Designing a minibinder against ribosomal protein uS10

The binder covered a surface formed mostly by the beta strands of small ribosomal subunit protein uS10 from Leishmaniinae. Exposed hydrophobic side chains lay in the middle of this surface, with arginines, lysines and threonines around them and a loop at one end.

Target sequence: MDYPKKNQAAPAEGQTVRLTITSRNAKAVESVTSQLLTRARDEKVTIHGPVRLPTRTLKITTRKTPCGNGTNTWDTFELKIYKRIIDLHAPTEQVKKITSFTMESGVDVSITILDR

Starting binder sequence: PSLAELEGEREFGINVMAAAVARIRGLQRRLREVEGDSRAREETKWDITAYKELFEVARERYLRTLRALAQQ

The two are predicted to dock like this:
């Protein structure tokens, strides 16, 4: 008895790959997102997105005590993080080509392989 | 900036970093609790990444404050 081998003729069956673009700088996020989309279009891969996820505003309010706790003052440290997602359906090799460029400083691109 | 202001910024930086670590630890615990829910896992991982970024920004500011204090 011979079980069938995978006989899918050359599907771009690679993983669905999620690019997560994050930065504290909204202009930088938009710039890198545009570059990724342009490069993905040039590689003729299937693209879903970009998706603009809600801006995360992180706040930590804590004590700020000048000069030996003389006066108890509180301040809030606030950080806004802008996040975009692009999903690509492509082999890992193509994803490496698409992401192989010098990205603007302060932008993080995370690559996650989705199991679908 | 006065010495009092710099000492306040130093204490604030320490407290912000400590709070960020506490938030990250709580989120890491939650990540183990949502192991069977891939959407919740991804959201939790994102929050961990976000607070790690906050920690790094606070650390950079804290180090600048320490350098300024050293010049006093």
């Amino acid at each position: 008895m011979d079980y069938p081998k995978k006989n899918q003729a050359a599907p771009a069956e690679g993983q669905t790959v999620r690019l997560t673009i994050t930065s504290r700088n909204a202009k930088a996020v938009e710039s890198v997102t545009s570059q990724l989309l342009t490069r993905a279009r040039d590689e003729k891969v299937t693209i879903h997105g970009p998706v603009r996820l809600p801006t995360r505003t992180l706040k930590i309010t804590t004590r700020k005590t000048p000069c030996g706790n003389g006066t108890n003052t509180w301040d809030t440290f606030e950080l806004k993080i802008y996040k975009r997602i692009i999903d690509l359906h492509a082999p890992t090799e193509q994803v490496k080509k698409i992401t192989s460029f010098t990205m603007e400083s302060g932008v993080d691109v995370s690559i996650t392989i989705l199991d679908r | 900036p006065s010495l009092a202001e710099l000492e306040g910024e130093r204490e604030f930086g320490i407290n912000v970093m400590a709070a960020a670590v506490a938030r990250i630890r709580g989120l890491q615990r939650r990540l183990r609790e949502v192991e069977g829910d891939s959407r919740a896992r991804e959201e939790t991982k994102w929050d961990i990444t976000a607070y790690k970024e906050l920690f790094e920004v606070a650390r950079e500011r804290y180090l600048r404050t320490l350098r300024a204090l050293a010049q006093q």

The 72-residue binder met the target with two helices. Helix 1 ran past target I60, T62 and F77 and reached the loop carrying K64. Helix 2 lay across target L58, F77, L79 and I81, between the positive charges of R24, R56 and K83.

None of these binders was made or tested, so all structures and binding effects are predictions. Each step applied one or two swaps to the best design so far and was compared with it. Swaps always refer to binder residues.

1. A20I, in helix 1, was predicted to diminish binding greatly. The alanine had only grazed target I60, and with isoleucine the binder could no longer be placed reliably on the target. A bulky, branched side chain may have lacked room there. The swap was dropped.

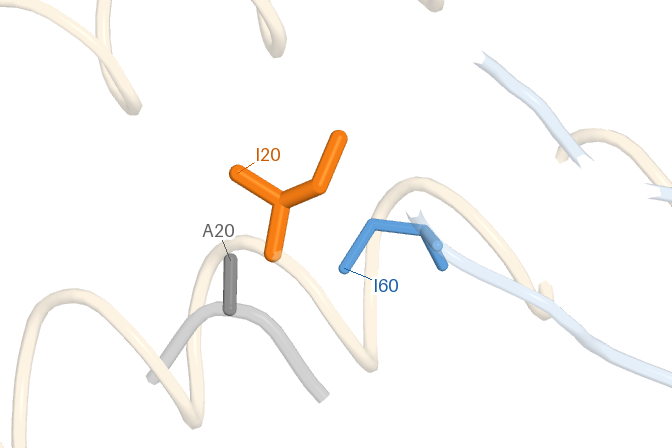
Binder swap A20I beside target I60, with the old side chain in gray, the new one in orange and the target residue in blue. The close-ups each come from a single predicted structure, whose polar contacts are dashed; the text follows the consensus of the predictions, so the two can differ.

2. With L54M, in helix 2, predicted binding stayed about the same. Leucine sat among target L58, I60, F77 and L79, and methionine kept those neighbors while also reaching K59 and E78. Either hydrophobic side chain apparently filled the space adequately, and leucine was retained.

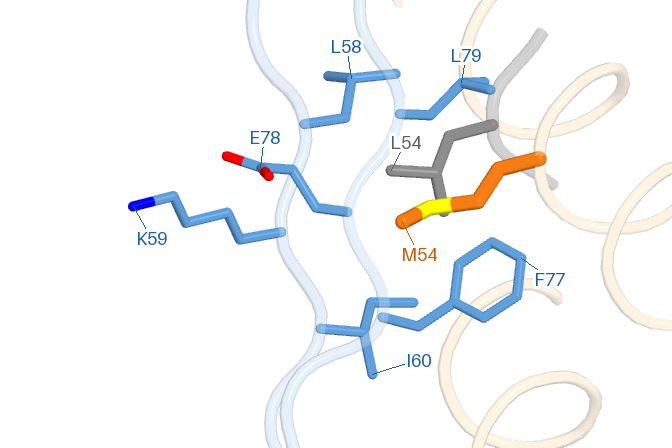
L54M among target L58, K59, I60, F77, E78 and L79.

3. Pairing G8Q in helix 1 with R61L in helix 2 made little difference to predicted binding. Glutamine rested against target K64 and leucine against target F77, both of which the old residues had only brushed. Closer contact at these edges seemed to offer little, and neither swap was kept.

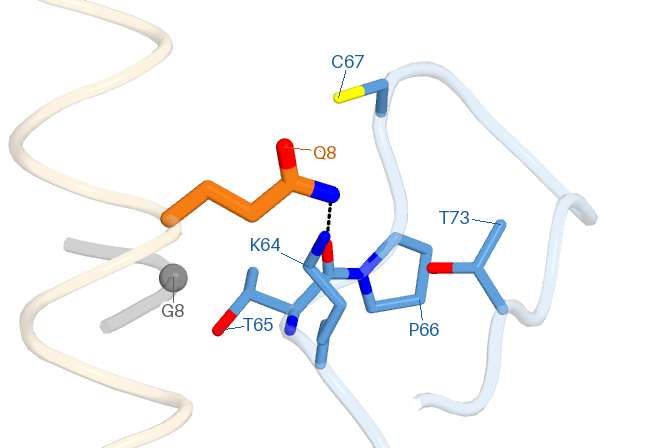
G8Q near target K64, T65 and P66.

4. Predicted binding was much weaker with F12H in helix 1 and W46N in helix 2. Phenylalanine had nestled among target T62, K64, D75, T76 and F77, while tryptophan lay against target R56 and K83. The variant had no dependable bound arrangement and was discarded. Losing large nonpolar surfaces on both helices was a plausible cause, though their shares could not be separated.

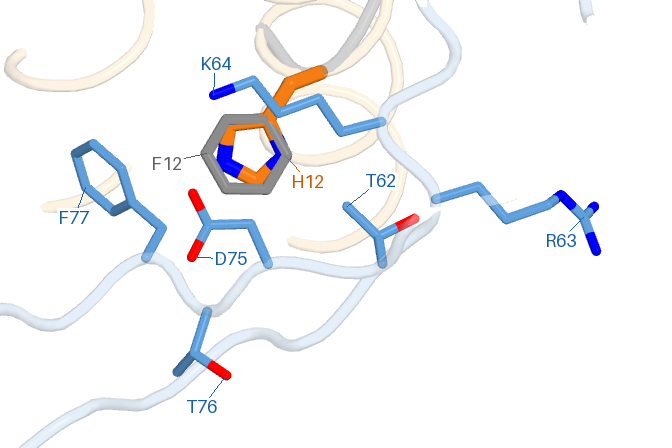
F12H laid onto the earlier design's pose, near target T62, K64, D75 and F77.

5. Together, G8N in helix 1 and A50D in helix 2 were predicted to boost binding. Asparagine settled against target K64. Binder position 50 exchanged its contact with target L58 for salt bridges to R56 and K83 and a contact with I81. A negative charge between those basic side chains offered a likely explanation, although the step did not isolate it. Both swaps were carried forward.

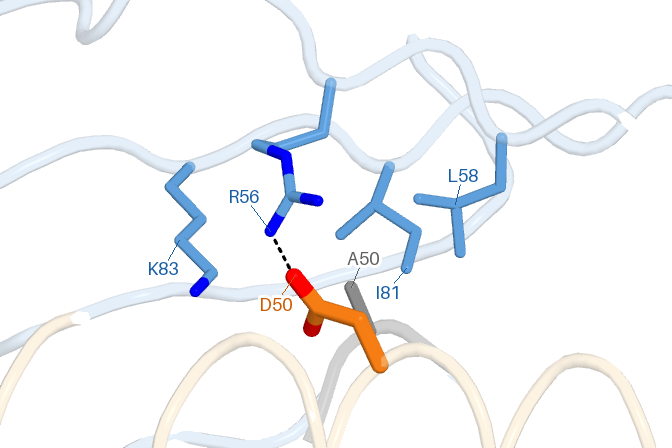
A50D with target R56, L58, I81 and K83.

6. N8G in helix 1 and V57A in helix 2 gave stronger predicted binding. The restored glycine only skimmed target K64 and T65, and alanine touched target R24, F77 and L79 just as valine had. The contacts therefore did not explain the gain, though a smaller side chain might have let helix 2 sit more comfortably. The best design so far now carried A50D and V57A.

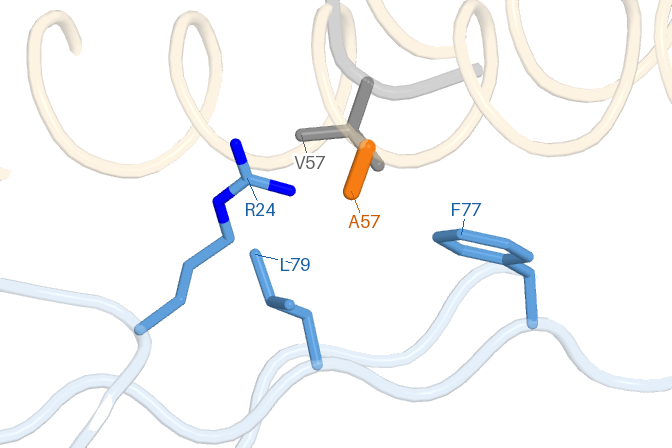
V57A facing target R24, F77 and L79.

7. The helix 2 swap E53I was predicted to boost binding. Glutamate had formed a salt bridge with target R24, whereas isoleucine lay against T22, R24 and I81. Elsewhere, binder E42 gained a salt bridge to target R18, binder W46 reached target I85, and binder T49 met target T22. An exposed salt bridge competes with water, so nonpolar packing may have been worth more here. The swap joined the best design so far.

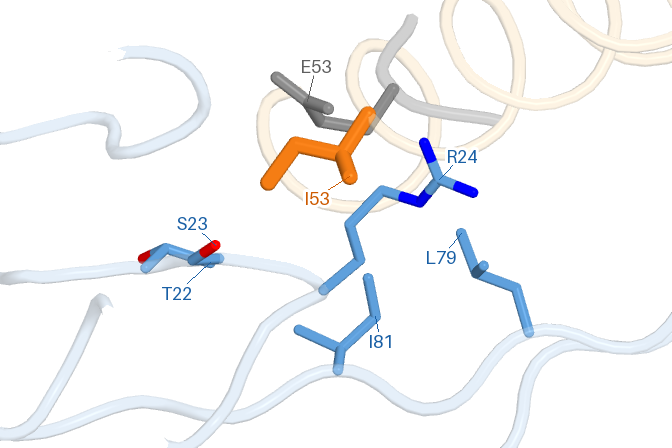
E53I beside target T22, R24 and I81.

8. Combining E9P in helix 1 with I53V in helix 2 left predicted binding far weaker. Binder E9 had made a salt bridge with target K64, despite lying near the like charge of target D75, and proline held no lasting contact. Valine kept target R24 and I81 but lost T22. Proline, lacking a backbone amide hydrogen, may also have disturbed the helix. Either swap could have contributed, and both were dropped.

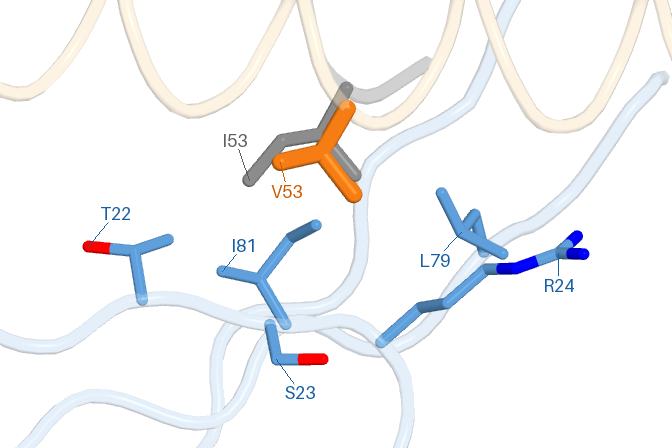
I53V beside target T22, R24 and I81.

9. On its own, F12L in helix 1 was predicted to diminish binding. Leucine retained target D75 but gave up T62, K64, T76 and F77. The salt bridge from binder E9 to target K64 also disappeared, as did the hydrogen bond from binder N15 to the backbone of target R63. The broad aromatic ring thus appeared to steady its neighbors as well as fill its own site. Phenylalanine stayed.

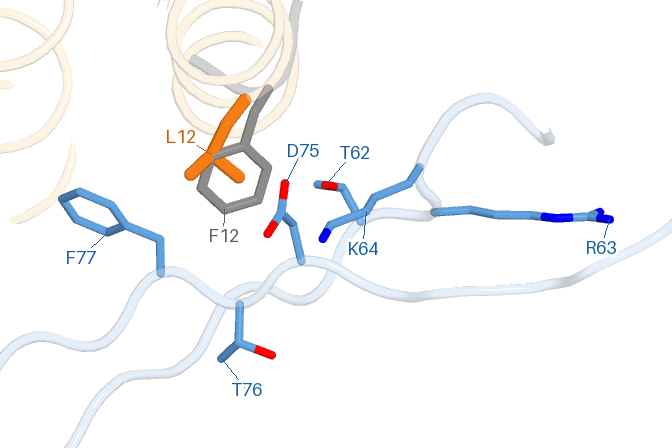
F12L among target T62, K64, D75, T76 and F77.

10. For A19Y in helix 1 with D50F in helix 2, predicted binding was much weaker. Alanine had touched target I60, and aspartate had paired with target R56 and K83. No trustworthy placement emerged for the variant, so its contacts were unknown. Crowding by either ring, loss of the negative charge, or both could have been responsible. Neither swap was kept.

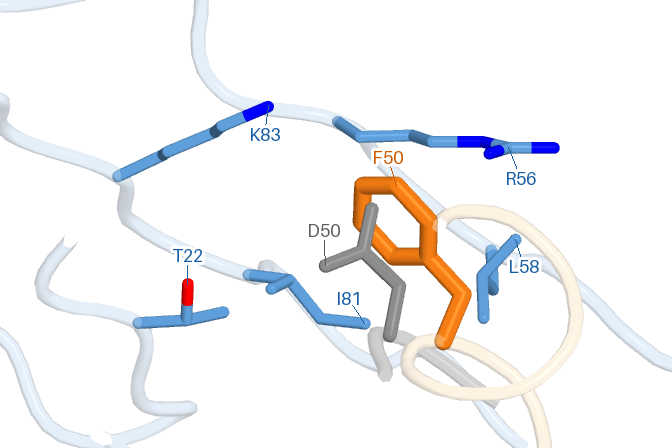
D50F near target R56, L58, I81 and K83.

11. N15R in helix 1 and D50A in helix 2 were predicted to diminish binding sharply. Arginine preserved the contact with target T62 and the hydrogen bond to the R63 backbone, and also leaned on R63. Alanine touched target L58 but could not pair with R56 or K83. Binder W46 shifted from target T20 and L53 toward R56, and binder E42 lost target R18. The missing salt bridges were a likely cost, though adding arginine beside a basic loop may also have hurt. The pair was set aside.

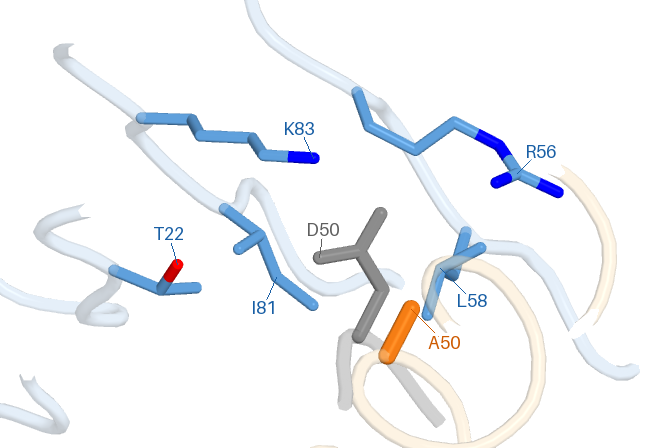
D50A near target R56, L58, I81 and K83.

12. With T49Y and A57W, both in helix 2, predicted binding became far weaker. Tyrosine kept target T22 and D108 and added a hydrogen bond to D108, while tryptophan kept target R24 and F77 but lost L79. Binder E9 and E42 lost their salt bridges, suggesting that the added bulk had shifted the binder as a whole. Both swaps were discarded.

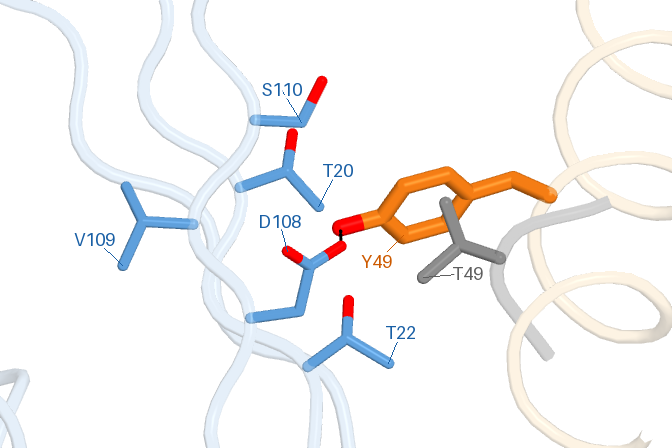
T49Y alongside target T20, T22 and D108.

13. The helix 1 swaps F12W and A19V left predicted binding essentially unchanged. Tryptophan kept the phenylalanine's contacts and added a hydrogen bond to the backbone of target D75. Valine touched target I60 as alanine had, and binder R23 gained a hydrogen bond to the backbone of target K59. Another large aromatic ring seemed acceptable, but the pair brought no net gain and was not adopted.

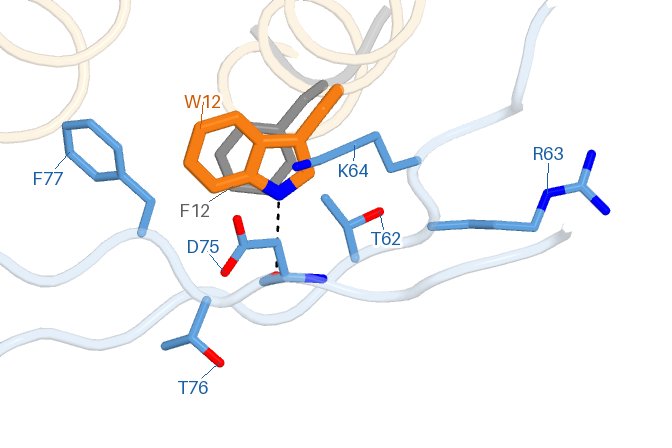
F12W among target T62, K64, D75, T76 and F77.

14. Predicted binding was weaker after W46D and D50A in helix 2. Tryptophan had covered target T20, L53, K83 and I85, whereas the new aspartate only formed a salt bridge with K83. Alanine scarcely reached target R56, L58 and I81, and binder E42 lost target R18. Moving the negative charge one helical turn apparently could not replace the ring and the original aspartate together. The best design so far stood.

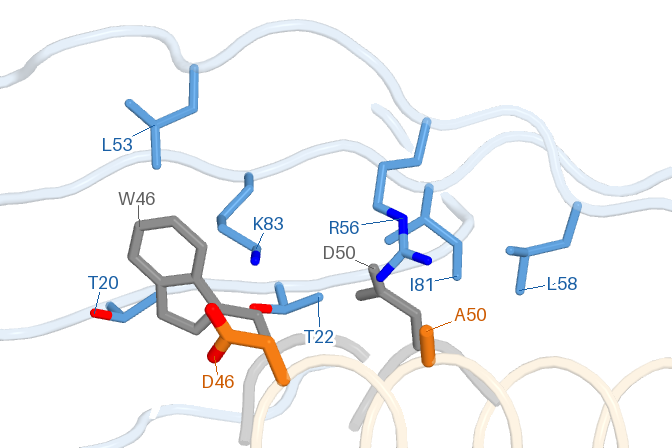
W46D and D50A with target T20, L53, R56, I81 and K83.

15. F12N in helix 1, joined by W46Q in helix 2, was predicted to diminish binding. Broad aromatic contacts gave way to hydrogen bonds, from asparagine to target T62 and from glutamine to target K83. Binder E42 picked up target T112, but binder E9 lost its salt bridge and binder N15 its hydrogen bond. The new polar contacts probably did not repay the lost packing, and the pair was dropped.

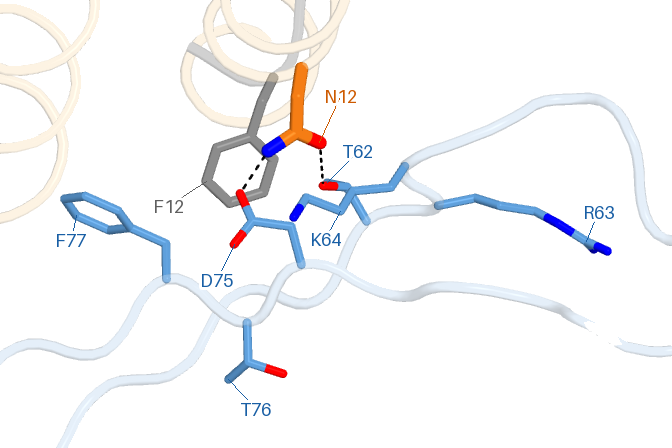
F12N near target T62, R63, K64 and F77.

16. A57I and A58V, neighbors in helix 2, gave weaker predicted binding. Isoleucine kept target R24 and L79 but lost F77, which valine still touched. On the other helix, binder F12 lost contact with target K64, and binder E9 lost its salt bridge to it. Beta-branched residues are bulkier than alanine and less suited to helices, so either may have unsettled the fit. Both alanines remained.

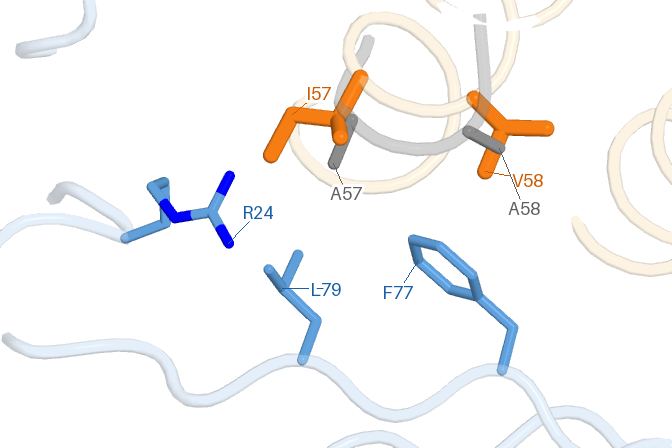
A57I and A58V facing target R24, F77 and L79.

17. E11I, in helix 1, had no clear effect on predicted binding. Glutamate had hardly reached target T65, while isoleucine rested on K64 and P66. As in step 3, extra contact with this loop seemed to add little. The swap was not kept.

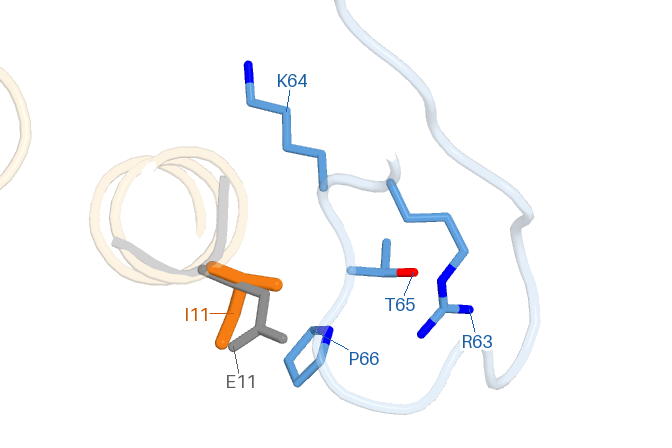
E11I beside target K64, T65 and P66.

The best design overall came from step 7 and carried A50D, E53I and V57A. Its predicted binding was much stronger than that of the starting design, and its interface was modelled with confidence.

Final binder sequence: PSLAELEGEREFGINVMAAAVARIRGLQRRLREVEGDSRAREETKWDITDYKILFEAARERYLRTLRALAQQ

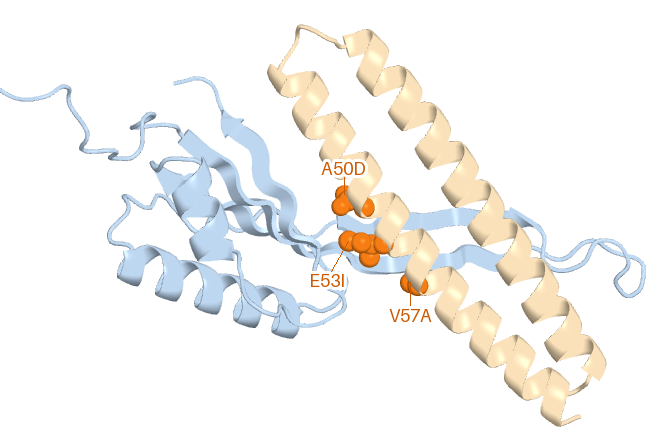
The whole final complex, with the target in pale blue, the binder in pale orange and the side chains that differ from the start as orange spheres.

On helix 1, the predictions favored a large aromatic residue at binder position 12, beside target T62, K64 and F77. Phenylalanine served, and tryptophan appeared tolerable. Binder N15 bonded to the backbone of target R63, while binder V16 and A19 covered target I60. On helix 2, they favored isoleucine over glutamate at position 53 and accepted leucine or methionine at 54, over the hydrophobic center. Paired swaps pointed less directly to tryptophan at 46, aspartate at 50 between target R56 and K83, and small residues at 57 and 58. Around this core, binder E42, D47 and E60 paired with target R18, R56 and R24, respectively.

The predictions argued against isoleucine at binder position 20 and against giving up the large ring at 12. On the evidence of paired swaps, they also disfavored proline at 9, large rings at 19 or 57, small polar replacements at 46 and removal of the charge at 50. Added contacts at positions 8 and 11 offered no evident benefit. Overall, they favored closely fitted hydrophobic packing across the strands, with acidic side chains placed to meet the target's basic rim.